Client: The target is a lipid-binding hydrolase from Mucilaginibacter: MKNLKMTALLAFSILIITSCTKESPVCCALPYSPYISADKNGDNWHAVAAGLSISNDSLAIRGAQTEEQLIMRIKFNGTGHYDLQNKATFFTTVGQDVVTSEYGTDATAVNSLDITEYNAADNIIVGTYNLSLKKDSHYPNEAYPVSMKFVNGKFSVKLPK

The starting nanobody is: QVQLVESGGGVVQAGGSLRLSCAASGSISGIYTPAWYRQAPGNVRRLVAAIGSKSGSTNYEDSVRGRFTISRDNAENTVSLQMNSLKPEDTAIYYCNVNARFYGGTLWPKSWGQGTQVTVSS

Predicted structure:
Amino acid sequence: MKNLKMTALLAFSILIITSCTKESPVCCALPYSPYISADKNGDNWHAVAAGLSISNDSLAIRGAQTEEQLIMRIKFNGTGHYDLQNKATFFTTVGQDVVTSEYGTDATAVNSLDITEYNAADNIIVGTYNLSLKKDSHYPNEAYPVSMKFVNGKFSVKLPK
Amino acid sequence: QVQLVESGGGVVQAGGSLRLSCAASGSISGIYTPAWYRQAPGNVRRLVAAIGSKSGSTNYEDSVRGRFTISRDNAENTVSLQMNSLKPEDTAIYYCNVNARFYGGTLWPKSWGQGTQVTVSS
């Protein structure tokens, strides 16, 4: 029974090794988890992040909560600085359907995004952003602030296929 | 673009009621959010009420909440605004229009109809 014991020990060692490589699909199977966050008007803010293809080879970086959406549009050209004037919108809803407030860029302030990392193999970008947004005058309700500021903004999204 | 025609305006005493109607030339369901706006002389046009196409959720200007009710009839392609307890401050031209949402924000209407005048006498 020596050969059977040696075969069983080798098979057990092989199973452990193959379990680590095969059943360690952590490096192969863990899904990428995009994120977007900021301090929004002084409060911590997080949303579900996505990168979306829009017309003219533009990229939309979207953060969505149940009743809030942030959309930043850039023409992607690798790592670097991106001006977001007239390229960022934040809006609130009720029932995920009816807009209750909408914000565009304040032309008197800096609105920008930086892509600090680009993983071309996985099509992942990482970056930072800062926004100063102003409420659209069609929305008169004072329950919604006249300005919406995102500071210390951070994001990671996958570029769309 | 969907064409919209407003009707139902008129002169009414304070405390009275009016019902405005908006007829659309095409479907106002799906991504479209119908709304009523008003503009008093010398002021900007502001949202009065909006209604969602999926949820039936509503948004009202604070000064009309509890007095005005927006409703829609998808079979008739109409949007109505029931205005109760009218005040002189409600005097304005009332407009109906729609917005559409997309990833780049809200598509605001590029053109407006003539509207319907509401005049509330004290």

Consultant: All structures and binding outcomes here are computed predictions, not laboratory measurements.

Client: The first trial puts leucine in place of the binder's Ser55, numbering sequentially along each chain. This CDR2 serine rests against target Gly95 and has a backbone hydrogen bond with Asp97. Does the modelled complex tighten or loosen?

Consultant: It loosens, and no reliable pose emerges. A small polar residue probably suits this spot better than a bulky hydrocarbon.

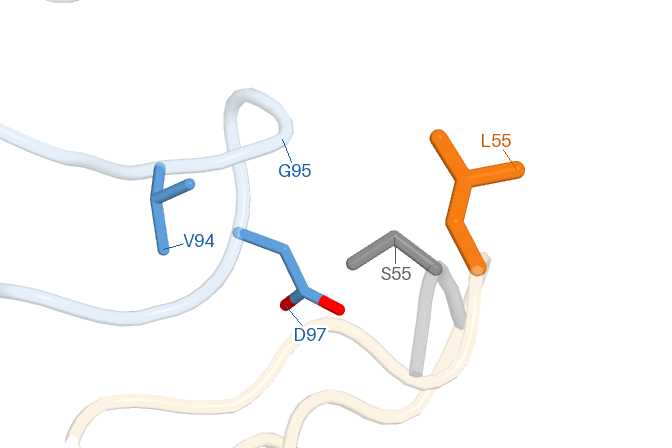
Leucine (orange) in place of Ser55 (gray), with target Val94, Gly95 and Asp97 (blue). These views use one predicted model apiece and draw its polar contacts as dashes; the text follows the consensus of the predictions, so the two can differ.

Client: Next come phenylalanine in place of Ala50 in CDR2 and leucine in place of Trp108 in CDR3. Ala50 grazes target Val98; Trp108 lies against His138 and Tyr139. Is this a weaker or stronger partner?

Consultant: Much weaker, the prediction suggests. With its placement uncertain, I cannot apportion blame between the changes.

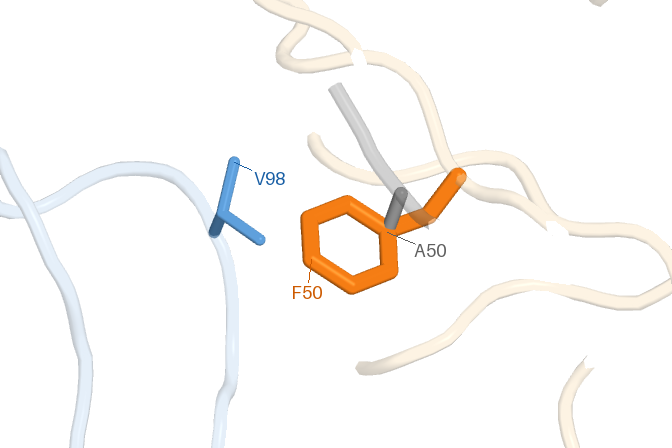
Phenylalanine in place of Ala50, with target Val98.

Client: Does aspartate in place of Thr58, a CDR2 residue just brushing target Val94, weaken or strengthen binding?

Consultant: It sharply weakens predicted binding, leaving no dependable pose. A charge may be unwelcome near that nonpolar valine.

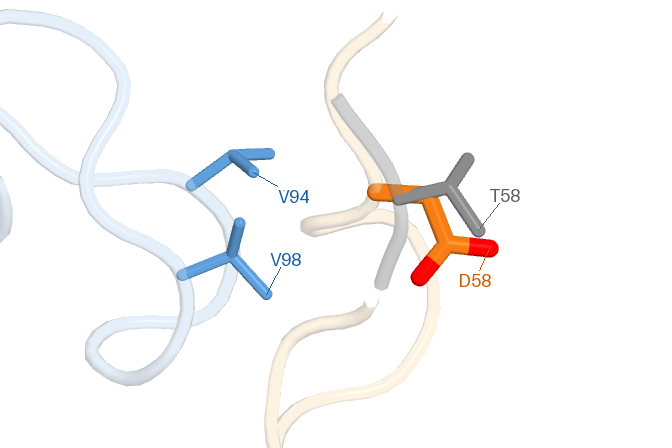
Aspartate in place of Thr58, overlaid on the earlier pose, with target Val94 and Val98.

Client: Is the interaction likely to be reinforced by proline in place of that same Thr58?

Consultant: No, it is predicted to be badly undermined, with no settled pose. Since both replacements fail, the cause may be losing threonine, whose branched shape favors an extended backbone.

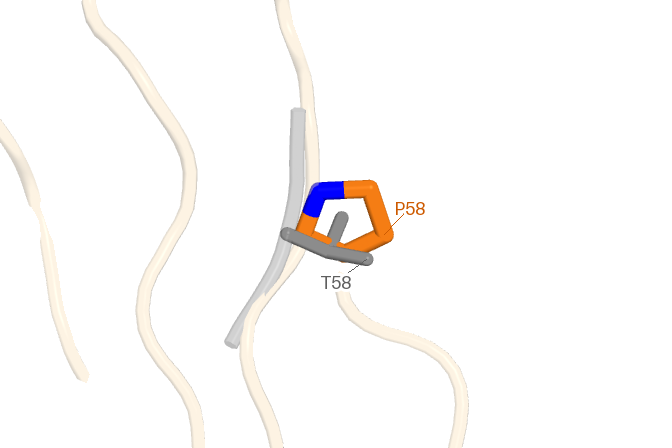
Proline in place of Thr58, overlaid on the earlier pose, with no target residue near enough to draw.

Client: Take isoleucine in place of Gly52 in CDR2, with asparagine in place of Arg101 in CDR3. Gly52 lightly touches target Asp97 and Val98, and Arg101 skims Val99. Keep or toss?

Consultant: Toss; predicted binding is far worse. There is no trustworthy pose, and either change could be responsible.

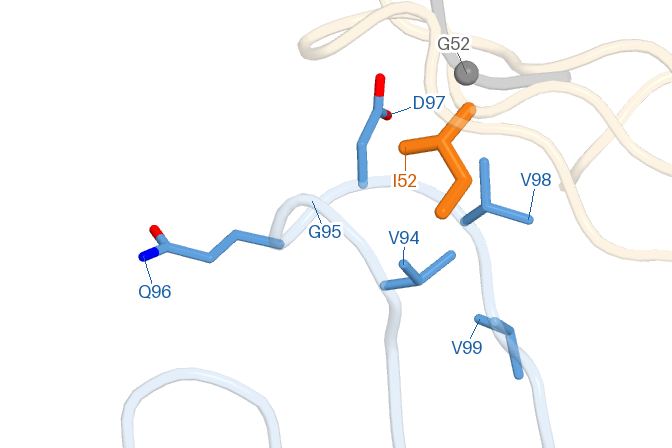
Isoleucine in place of Gly52, overlaid on the earlier pose, with target Val94 through Val99.

Client: Does isoleucine in place of Gly52 alone tighten or loosen the modelled complex?

Consultant: It loosens it greatly, again without a clear pose, so this change suffices to do harm. Perhaps a side chain has no room beside target Asp97 and Val98.

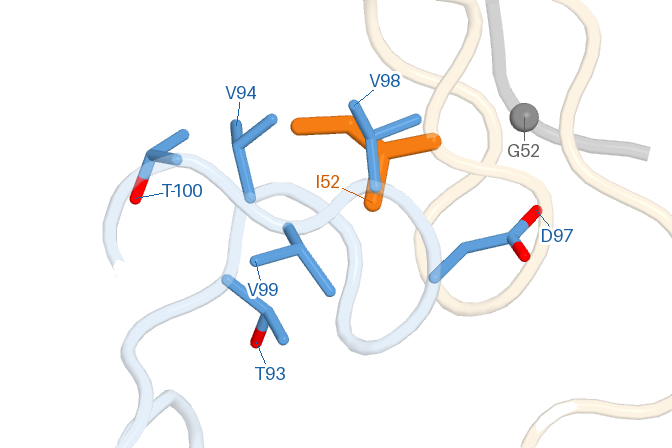
Isoleucine in place of Gly52, overlaid on the earlier pose, with target residues including Asp97 and Val98.

Client: With glutamate in place of Ser55, the contact for target Gly95 and Asp97, is the nanobody a weaker or stronger partner?

Consultant: Weaker in the prediction, and its position is unresolved. Asp97 might repel glutamate, but leucine also loses, so serine's small size or hydroxyl is the likelier explanation.

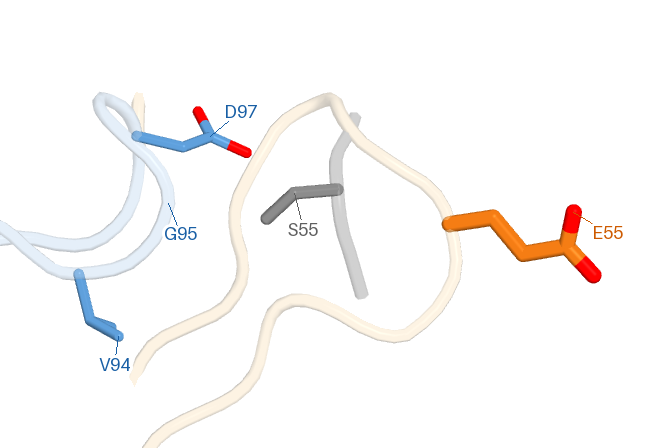
Glutamate in place of Ser55, with target Val94, Gly95 and Asp97.

Client: Does tryptophan in place of Ile51, a CDR2 residue scarcely reaching target Val98, weaken or strengthen binding?

Consultant: It greatly weakens computed binding, with no convincing pose. That faint contact doesn't explain the loss; the large ring may disturb the nanobody's own packing.

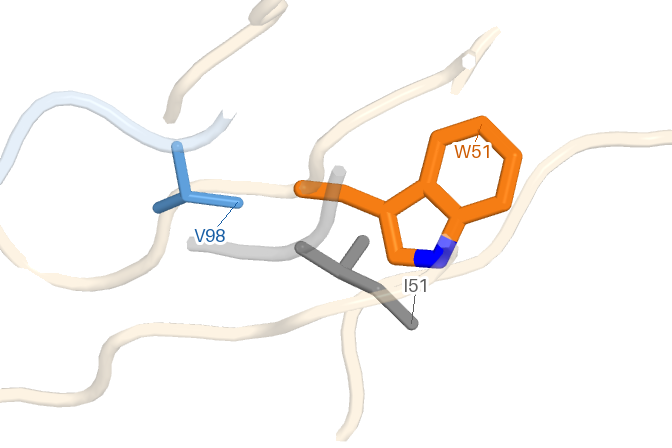
Tryptophan in place of Ile51, with target Val98.

Client: Is the interaction likely to be reinforced by methionine in place of Asn59, which sits in CDR2 against target Thr100?

Consultant: Yes, the predicted gain is large, making this the best design so far. Met59 still meets Thr100. Elsewhere, binder Thr33 gains a hydrogen bond to the backbone of target Asp97, while binder Asn99 settles against target Val99 and hydrogen-bonds to its backbone. Flexible, nonpolar methionine may fit this valine-rich stretch better, helping other residues seat.

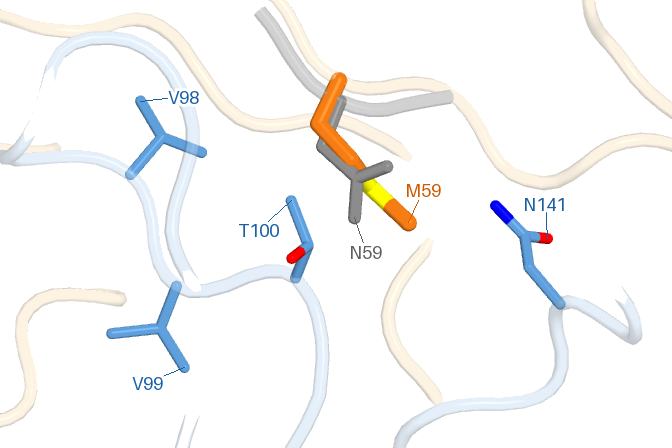
Methionine in place of Asn59, with target Val98, Val99, Thr100 and Asn141.

Client: With Met59 carried forward, consider phenylalanine in place of Ala50 and tryptophan in place of CDR3's Ala100. Ala50 brushes target Val98, and Ala100 brushes Asp97 and Val99. Keep or toss?

Consultant: Toss; expected binding falls steeply, and no firm pose remains. Large rings may crowd the target here. Both variants with Phe50 fare badly, though neither isolates it.

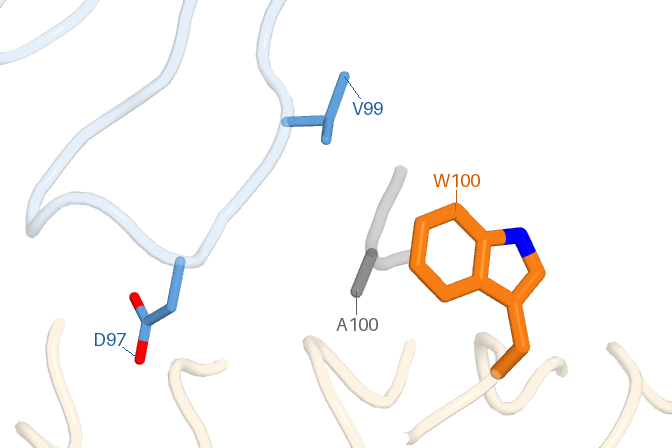
Tryptophan in place of Ala100, overlaid on the earlier pose, with target Asp97 and Val99.

Client: Now CDR2 takes lysine in place of Gly52 and threonine in place of Ser53. Both old residues graze target Asp97, and Gly52 also Val98. Does the modelled complex tighten or loosen?

Consultant: It loosens severely and cannot be placed reliably. That fits a need for glycine at position 52, although threonine may contribute.

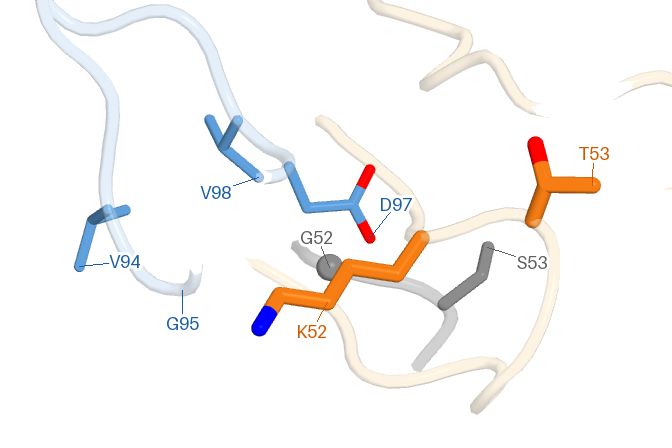
Lysine in place of Gly52 and threonine in place of Ser53, with target Val94, Gly95, Asp97 and Val98.

Client: What about leucine in place of Trp108 with arginine in place of Lys110, both in CDR3? Trp108 leans on target His138 and Tyr139, while Lys110 has no lasting contact. A weaker or stronger partner?

Consultant: Stronger, by the prediction, so both join Met59 in the best design so far. The pose shifts. Leu108 holds no consistent contact, but Arg110 forms a salt bridge with target Glu102 and a hydrogen bond to Tyr139. Framework residues Tyr37 and Trp112 gain contact with target His138. Arginine's broad charged tip may link its partners while the smaller leucine permits the shift, but neither change is tested alone.

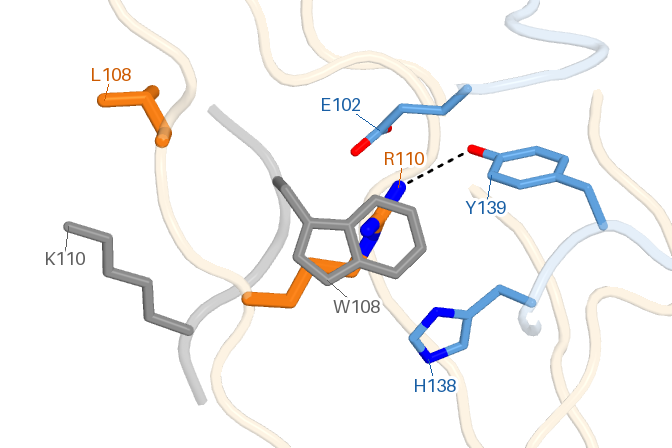
Arginine in place of Lys110 and leucine in place of Trp108, with target Glu102, His138 and Tyr139.

Client: In this design, binder Arg101 also forms a salt bridge with target Glu102. Does phenylalanine in place of Arg101 weaken or strengthen binding?

Consultant: It weakens predicted binding greatly. Phe101 finds no stable partner, and losing the charge pair is the likely cost.

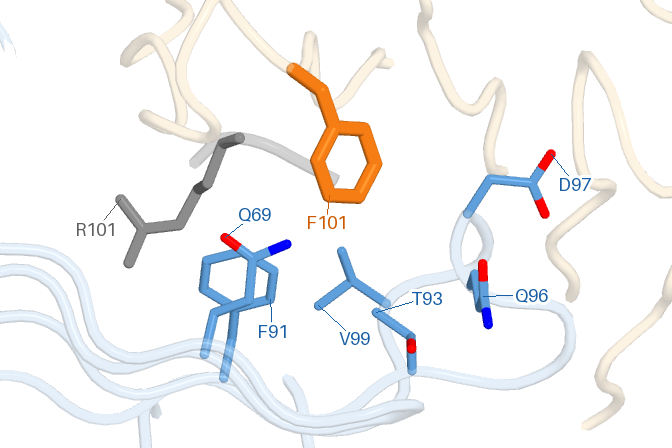
Phenylalanine in place of Arg101, with the old binder overlaid on the new pose and target residues including Phe91, Asp97 and Val99.

Client: Suppose phenylalanine in place of Arg101 comes with alanine in place of Ser57, a CDR2 residue resting on target Val94. Is the interaction likely to be reinforced?

Consultant: No, it is predicted to be undermined. Ala57 keeps the Val94 contact and binder Leu107 gains one with target Phe91, but Phe101 stays disengaged. The loss is milder than with Phe101 alone, so alanine may compensate partly, perhaps by suiting the nonpolar valine.

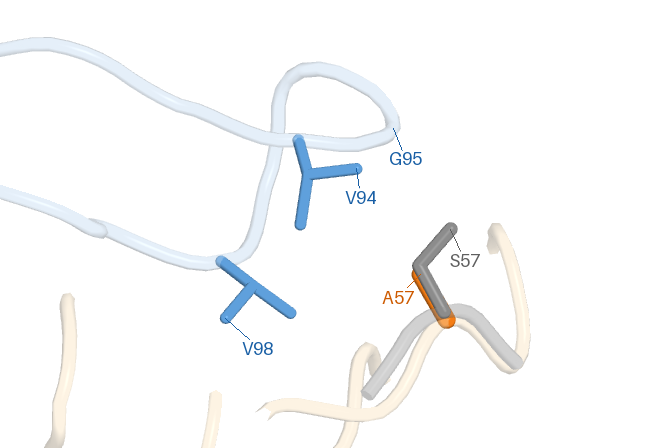
Alanine in place of Ser57, with target Val94, Gly95 and Val98.

Client: Consider arginine in place of Gly104 and threonine in place of Gly105, in CDR3. Both glycines skim target Ile54, and Gly105 also Ala60, Ile71 and Arg73. Keep or toss?

Consultant: Toss; modelled binding is far worse. Arg104 makes no persistent contact, and Thr105 lies against target Leu52. The loop may need glycine's flexibility at one or both positions.

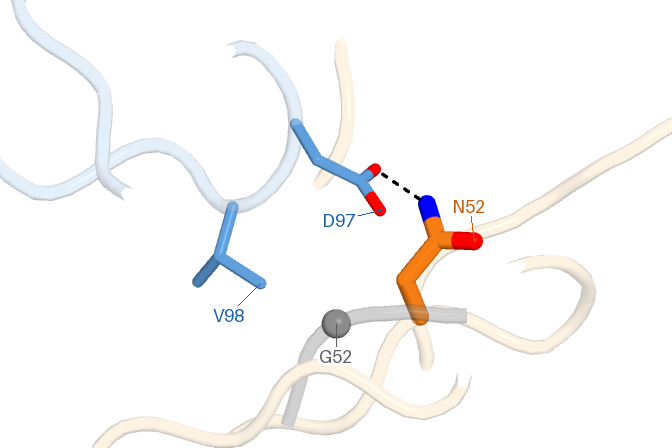
Client: Which design comes out best overall?

Consultant: Before that comparison, there is asparagine in place of Gly52 to consider, where glycine lightly touches target Asp97 and Val98. The modelled complex loosens greatly, without a reliable pose. Even a modest polar side chain seems too much there.

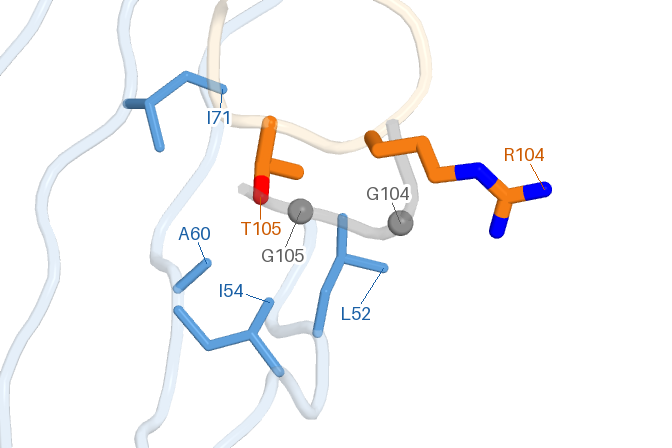
Arginine in place of Gly104 and threonine in place of Gly105, with target Leu52, Ile54, Ala60 and Ile71.

Consultant: The overall best carries Met59, Leu108 and Arg110. Its predicted binding is far better than the starting design's, with moderate confidence in the interface. Its sequence is: QVQLVESGGGVVQAGGSLRLSCAASGSISGIYTPAWYRQAPGNVRRLVAAIGSKSGSTMYEDSVRGRFTISRDNAENTVSLQMNSLKPEDTAIYYCNVNARFYGGTLLPRSWGQGTQVTVSS

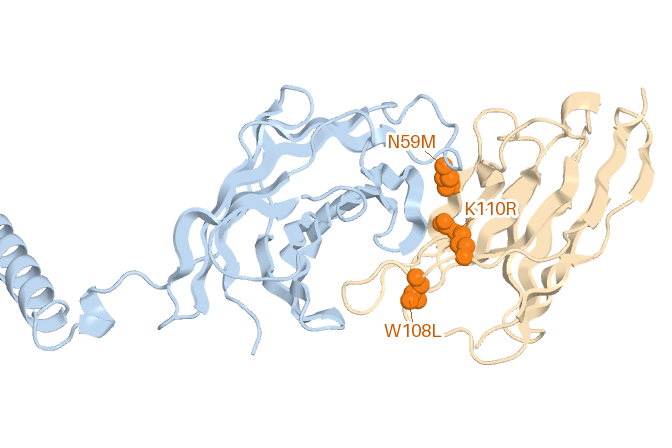
The final complex, with the target pale blue, the binder pale orange and the changed side chains as orange spheres.

Client: What does this target want from a binder?

Consultant: The predictions favor a compact CDR2 against target Val94 through Thr100: glycine at binder position 52, backbone hydrogen bonds from residues 53 to 55 to target Asp97, a small serine at 55 and methionine at 59. Binder Asn99 adds a hydrogen bond to the target backbone.

They also favor arginines at 101 and 110 facing target Glu102, though Arg110's benefit is seen only alongside Leu108. In CDR3, Phe102 covers target Ile71 and Phe91, while framework residues, including Tyr37, Leu47, Asp62 and Trp112, hold the target loop from His138 to Asn141.

They argue against losing Arg101's charge, replacing Gly52 or Thr58, and enlarging residues 51 or 55. Added bulk at 50, 100, 104 and 105 also looks unfavorable, although that evidence comes only from paired changes.